Scientist: A lone serine sits between two helices at this site on YtrA, a bacterial helix-turn-helix transcriptional repressor.

The target sequence is: MNIIISNSSQEPIYEQIYKQIKNSIIMGEIKTGELLPSIRNLARELQISVITSKRAYEELERDGFIETVPGRGSYVSEQSAEMLKEKRMRMVEEKLFEIVSDSKMLGISLAELHQMLDLIFGEE

The starting nanobody is: QVQLQESGGGLVQAGGSLRLSCAASERDDDIDFMGWFRQGPGKEREFAAAIEWINGFTYYADSVKGRFTISRDNDKNTVYLQMNSLKPDDTAVYYCAALKLDPDNDDVEPFKWAYWGQGTQVTVSS

The predicted pose of the binder on its target:
Amino acid sequence: MNIIISNSSQEPIYEQIYKQIKNSIIMGEIKTGELLPSIRNLARELQISVITSKRAYEELERDGFIETVPGRGSYVSEQSAEMLKEKRMRMVEEKLFEIVSDSKMLGISLAELHQMLDLIFGEE
Amino acid sequence: QVQLQESGGGLVQAGGSLRLSCAASERDDDIDFMGWFRQGPGKEREFAAAIEWINGFTYYADSVKGRFTISRDNDKNTVYLQMNSLKPDDTAVYYCAALKLDPDNDDVEPFKWAYWGQGTQVTVSS
């Protein structure tokens, strides 16, 4: 697990950890059912307080991304990854709807939208 | 069960220094914090300083910042409190304490300090 802490960021450290683990789960870099490091091992690895690693895991569990089993550790929840992918797809669809609506009001054709999308995907 | 033994208390003149020690009777790999509390005459026990065992992060009450330094010796299961620039208001019984984070309840608050020493008297004369 590759977590990068930025001390120059305005985000609290626990929130940086939360977002990076969440994104790794969504992108499949950490697989469903996979065991995460303990809060103590994470704290040692990142050179942070155990309170900070504990808070990040509590937020991940609250939002359904991980489950903690006493005596066994914290695991990636299978259902949260699928639910987040579905939520993100709906967000993409909503944004596309807005883009199409605005494009129609501006007189932009479907062919022009395809050209714009081709350019954006090509810049990856 | 972990037992905590303080030492190093005594009488000192204002402006002087003392070093307190607290040794744990046995290793307990689950101890996450060790620290010091103090109770002055007629006052409630109050936090003074703590150190996190894993990475050595330190925490201080505002009343002692800059004057007290907490440190640890991992090999001896011992914490130290270096007290400099002592004031009469620092007169108190100083208690060593240890905290284990509950693995079944990872709630950060409230902290529950599970183990306490019997205390050592520090008296600062004016």

How do they meet?

Colleague: That serine is target S49, numbering each chain sequentially rather than by an antibody scheme. The nanobody's CDR2 loop holds the stretch around it, CDR1 reaches target R40, and CDR3 lies along the helix carrying target V50, I51, K54 and E58. All structures and binding effects here are computed, with no experimental measurements.

Scientist: The first trial mutates the nanobody with N55I/F111L. N55 hydrogen-bonds to target Q47 and the backbone of A43 and I48, while F111 rests against target I51. What happens?

Colleague: The predicted effect is negative, and no reliable pose emerges. Isoleucine's side chain cannot form those hydrogen bonds, a plausible cause, though F111L may contribute.

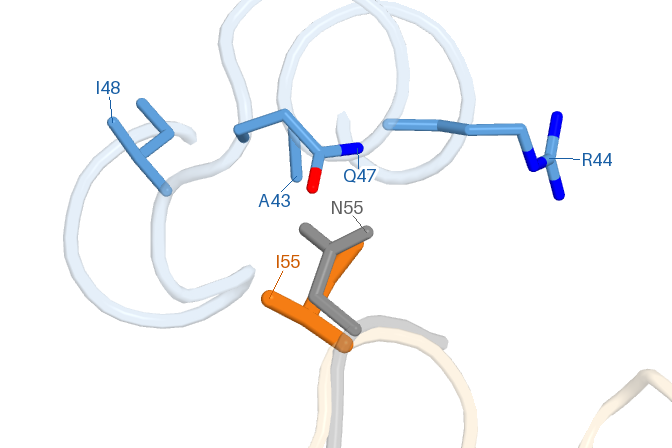
N55I near target A43, Q47 and I48, with the old side chain gray, the new one orange and target residues blue. These views use one predicted model apiece and draw its polar contacts as dashes; the discussion ignores those that don't recur across predictions.

Scientist: What about D32M/N55Y? It also replaces D32, which forms a salt bridge with target R40.

Colleague: That is less likely to bind, by the model. Its placement is uncertain, but losing both a charge pair and a compact amide could explain it.

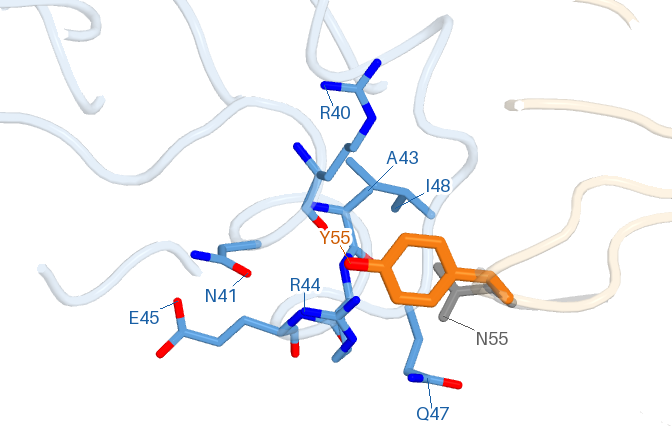
N55Y laid onto the earlier pose, near target A43, Q47 and I48.

Scientist: And F33Y/L101A? Both old residues touch target V50, and F33 also meets target I51.

Colleague: It is predicted to be damaging, with the new contacts unresolved. Alanine may be too short to cover target V50.

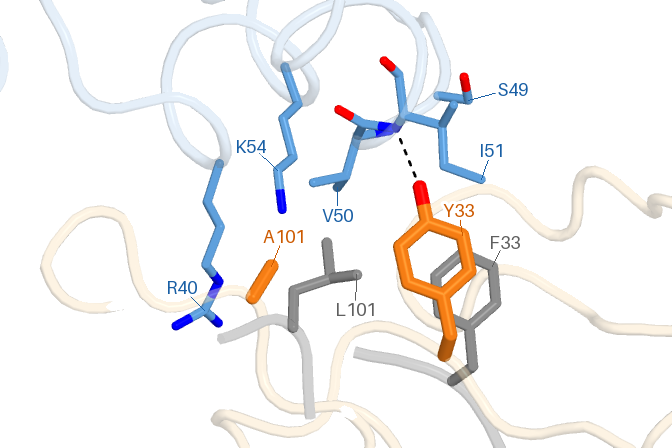
F33Y/L101A near target V50, I51 and K54.

Scientist: N55H/N105S changes the backbone-binding asparagine and another that grazes target K54. How does it fare?

Colleague: Binding is less likely, by the model, and the pose is unclear. Histidine can hydrogen-bond, but perhaps not with the geometry of N55.

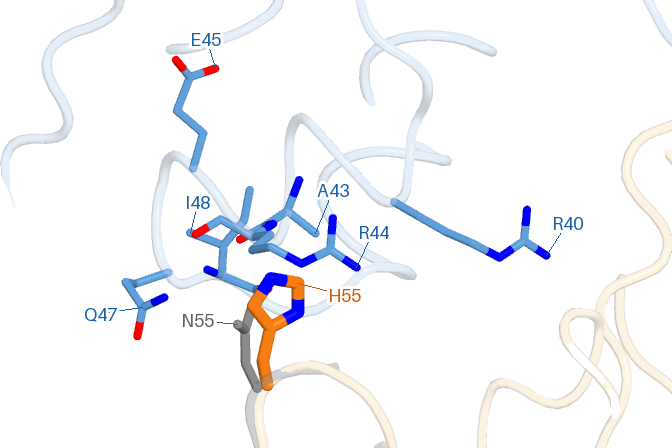
N55H laid onto the earlier pose, near target A43, Q47 and I48.

Scientist: Take L101T/D107E. L101 contacts target V50, and D107 sits near the similarly charged target E58.

Colleague: The predicted effect is negative. Without a dependable structure, I can only infer that threonine offers less hydrophobic surface while glutamate keeps the repulsion.

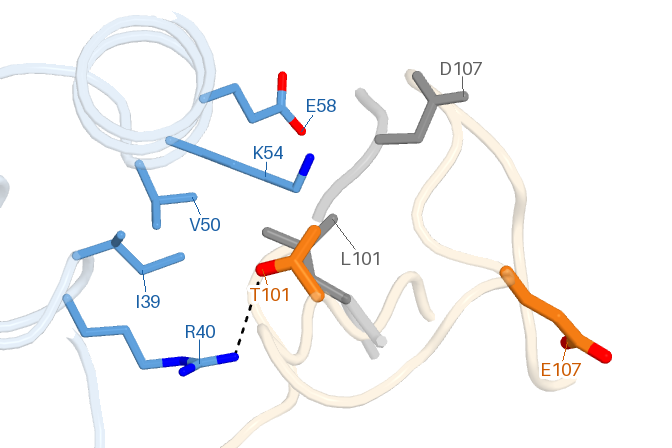
L101T/D107E near target V50, K54 and E58.

Scientist: What of D30N/N105D? The originals only brush target R40 and K54, respectively.

Colleague: It is predicted to be tolerated, with about no change, so the start remains the working design. The pose is uncertain, but such marginal contacts may matter little.

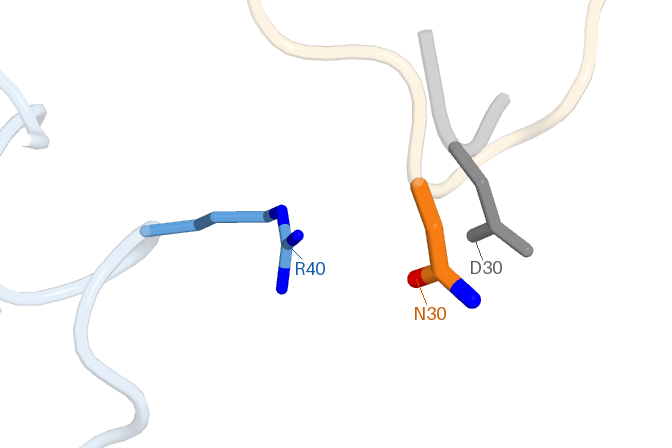
D30N near target R40.

Scientist: D32L/F57L replaces target R40's salt-bridge partner and the ring lying over target Q47, I48 and S49. What follows?

Colleague: The pair is predicted to be damaging and yields no trustworthy pose. Leucine supplies neither a charge nor a flat face, and either loss could matter.

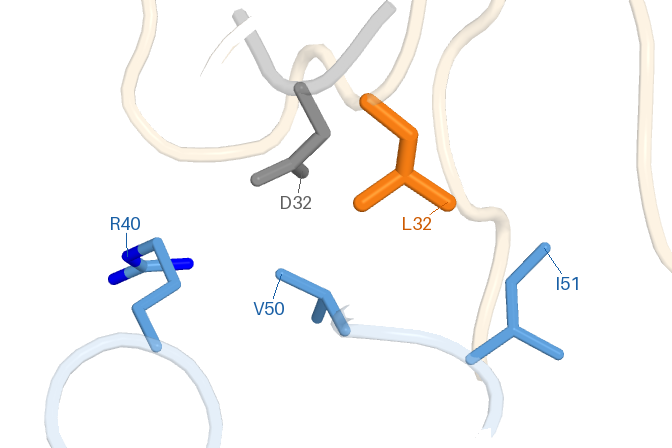
D32L near target R40, V50 and I51.

Scientist: And E52D/K100E/K112E? E52 hydrogen-bonds to target S49 and the backbone of V50, while neither lysine has a steady contact.

Colleague: It is less likely to bind, by the model. The contacts are unresolved, but aspartate, one carbon shorter, may not reach those partners. The charge reversals could also contribute.

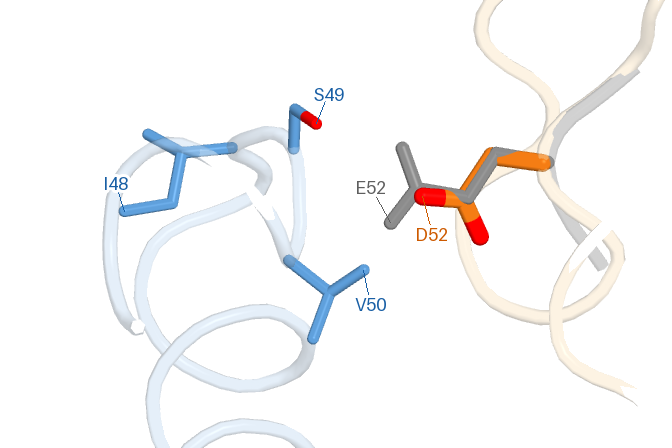
E52D laid onto the earlier pose, near target I48, S49 and V50.

Scientist: F33V/L101W revisits the two residues against target V50. What is the outcome?

Colleague: The predicted effect is negative, with no settled placement. Tryptophan might crowd a space that fits leucine, though the mutations cannot be separated.

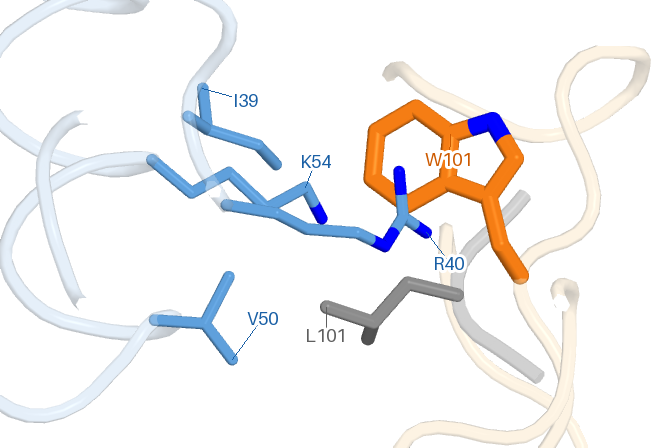
L101W laid onto the earlier pose, near target V50 and K54.

Scientist: Consider E52T/Y59S/D106Q. E52 bonds to target S49, Y59 skims that serine, and D106 lies against target K54 and E58.

Colleague: Together they are predicted to be damaging. No firm pose shows why, but threonine lacks the reach and charge of E52.

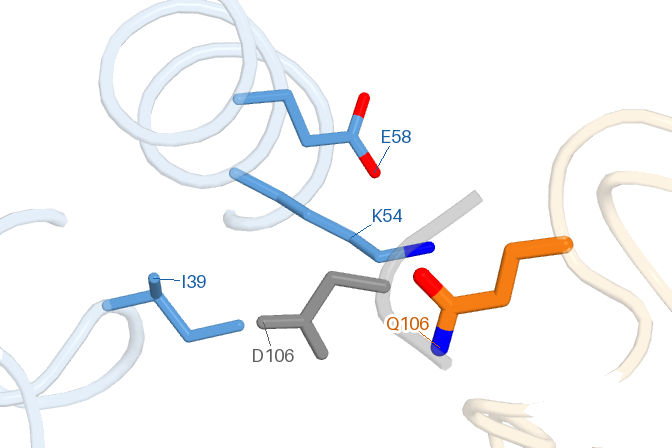
D106Q laid onto the earlier pose, near target K54 and E58.

Scientist: What about P110N/K112E, at two CDR3 positions without steady target contacts?

Colleague: This is more likely to bind, by the model, and becomes the working design. Neither new residue engages the target, and binder N55 loses its hydrogen bond to target Q47, so contacts don't explain the gain. Loop shape or overall charge might.

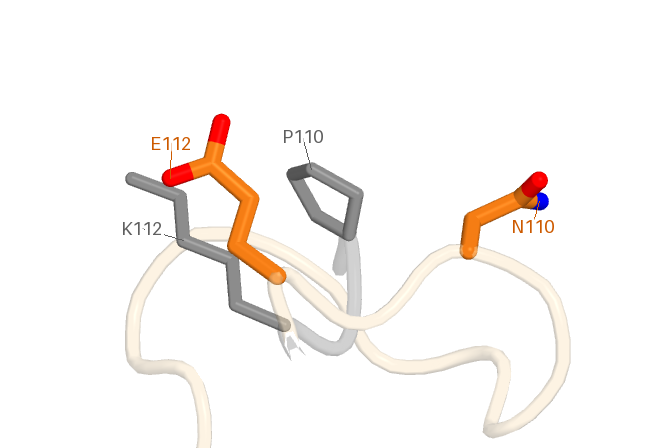
P110N/K112E, with no target residue close enough to draw.

Scientist: On that background comes F57I/L101K. F57 covers target Q47 through S49, and L101 now touches target V50 and K54.

Colleague: The predicted effect is strongly negative, and the pose is unreliable. Lysine would put a positive charge beside target K54, while isoleucine may cover the loop poorly.

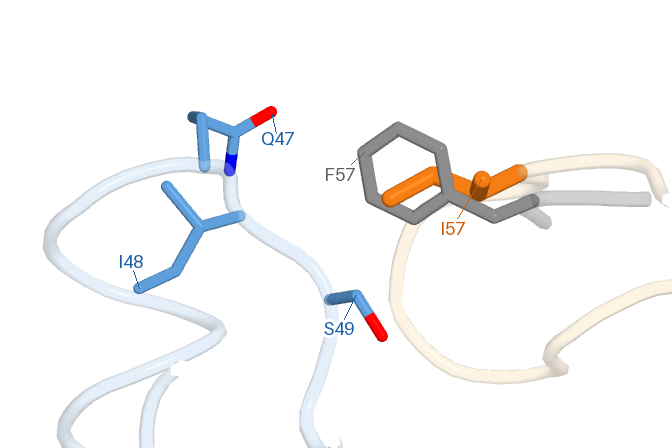
F57I near target Q47, I48 and S49.

Scientist: And Y59L/P103D/D106S? Here Y59 hydrogen-bonds to target S49 and touches I51, the P103 backbone bonds to target K54, and D106 is near target E58.

Colleague: It is predicted to be damaging. Binder L59 and S106 make no steady contact, and D103 only grazes target T68. Binder N55 regains its bond to target Q47, but F33 leaves target V50. The lost contacts probably outweigh that gain.

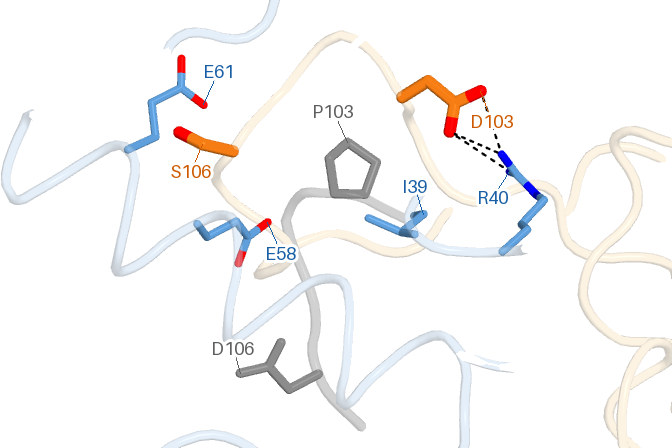
P103D/D106S near target E58 and E61, with the old binder laid onto the new pose.

Scientist: D30E/E52L alters a glancing contact with target R40 and the hydrogen bonds to target S49 and V50. How does that go?

Colleague: Binding is far less likely, by the model, with no clear pose. I suspect E52L, since leucine's side chain cannot accept those bonds.

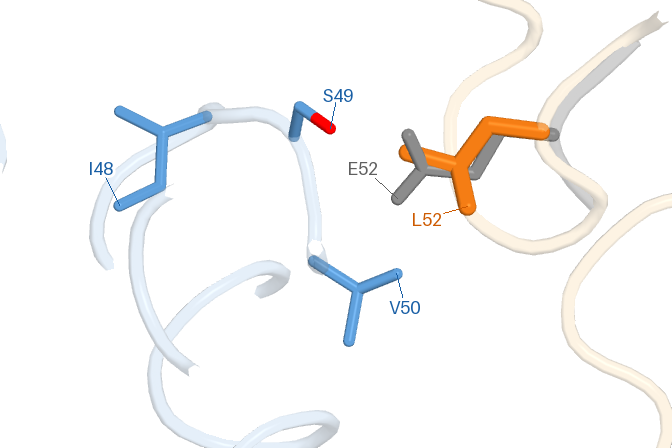
E52L laid onto the earlier pose, near target I48, S49 and V50.

Scientist: What of D32W/F33L, at the salt bridge to target R40 and the ring against target V50 and I51?

Colleague: It is predicted to be severely damaging. The new contacts are unknown, but every tested replacement of D32 removes its charge, a possible common cause.

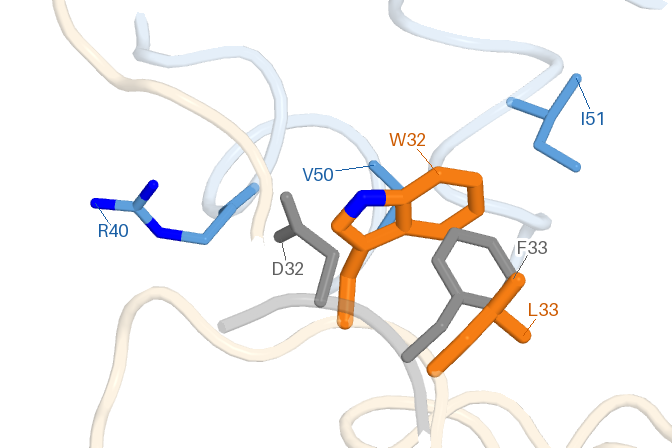
D32W/F33L near target R40, V50 and I51.

Scientist: Then L99A/P103R/A114S? Only P103 has a steady contact, its backbone bond to target K54.

Colleague: The predicted effect is positive, and all three join the working design. R103 only brushes target K54 and E58, but binder N105 gains a backbone hydrogen bond to target K54, and N55 settles against target Q47. CDR3 may sit better, though no single mutation can take the credit.

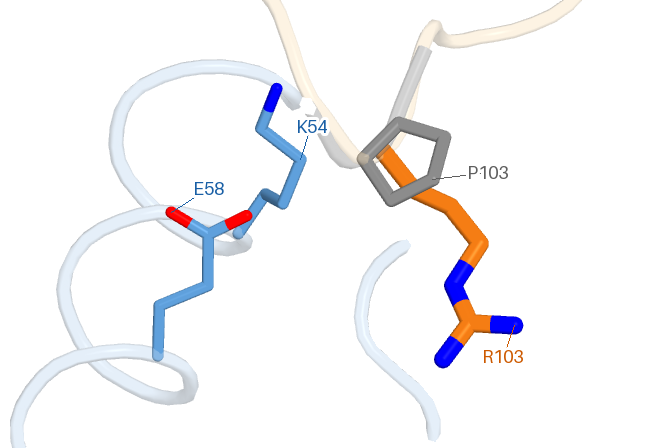
P103R near target K54 and E58.

Scientist: How about F33I/W113Y? F33 lies against target V50 and I51, while W113 has no lasting contact.

Colleague: The pair is predicted to be advantageous and is carried forward. Neither new residue steadily touches the target. Binder D106 gains a salt bridge to target R55, and D104 gains a backbone hydrogen bond to target E58, despite their like charges coming close. The benefit seems indirect, and the F33 ring appears dispensable here.

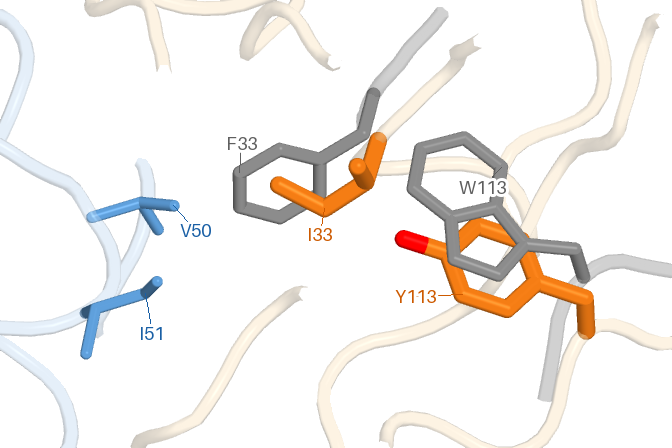
F33I/W113Y with target V50 and I51.

Scientist: And N55Y/R103N/D106W? N55 holds the target backbone, R103 now pairs with target E61, and D106 touches target I51 and bridges to target K54 and R55.

Colleague: That is far less likely to bind, by the model, and no credible pose results. Removing those salt bridges and the amide's hydrogen bonds together probably costs too much.

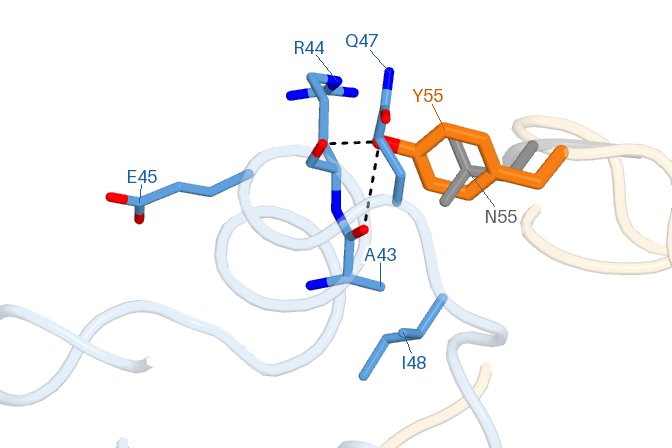
N55Y near target A43, Q47 and I48.

Scientist: Which design comes out best overall?

Colleague: The one combining P110N/K112E, L99A/P103R/A114S and F33I/W113Y. It is far more likely to bind than the start, by the model, and its interface is confidently predicted.

Its sequence is: QVQLQESGGGLVQAGGSLRLSCAASERDDDIDIMGWFRQGPGKEREFAAAIEWINGFTYYADSVKGRFTISRDNDKNTVYLQMNSLKPDDTAVYYCAAAKLDRDNDDVENFEYSYWGQGTQVTVSS

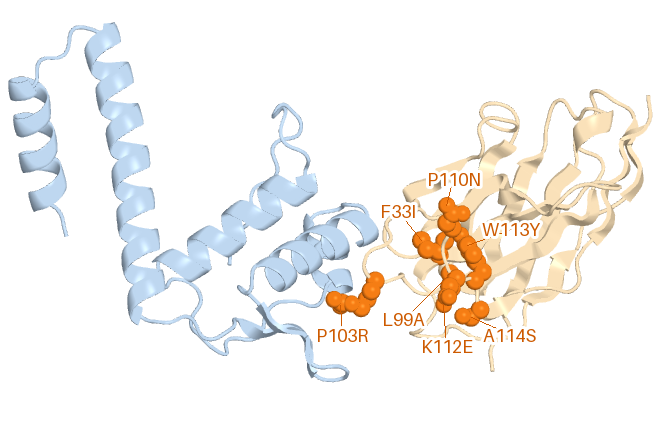
The whole final complex, target pale blue and binder pale orange, with side chains that differ from the start as orange spheres.

Scientist: So what does this target want from a binder?

Colleague: The predictions favor precise polar contacts around the target's serine loop: a long carboxylate at binder E52, a compact amide at N55 and a hydroxyl at Y59. Hydrophobic binder residues surround them, with I54 against target R40 and R44, F57 over the loop, a medium-sized L101 on target V50, and F111 on target I51.

They also favor complementary charges, pairing binder D32 with target R40, binder D106 with target K54 and R55, and binder R103 with target E61. CDR3 backbone hydrogen bonds to target K54 and E58 add to that.

They disfavor hydrophobic replacements for binder D32, a shorter or uncharged residue at 52, rings or branched side chains at 55, losing the ring at 57, and small, bulky or charged residues at 101. Since mutations always come in groups, these preferences are inferences. The predicted gains keep CDR2 intact and mostly alter CDR3 positions with little direct contact.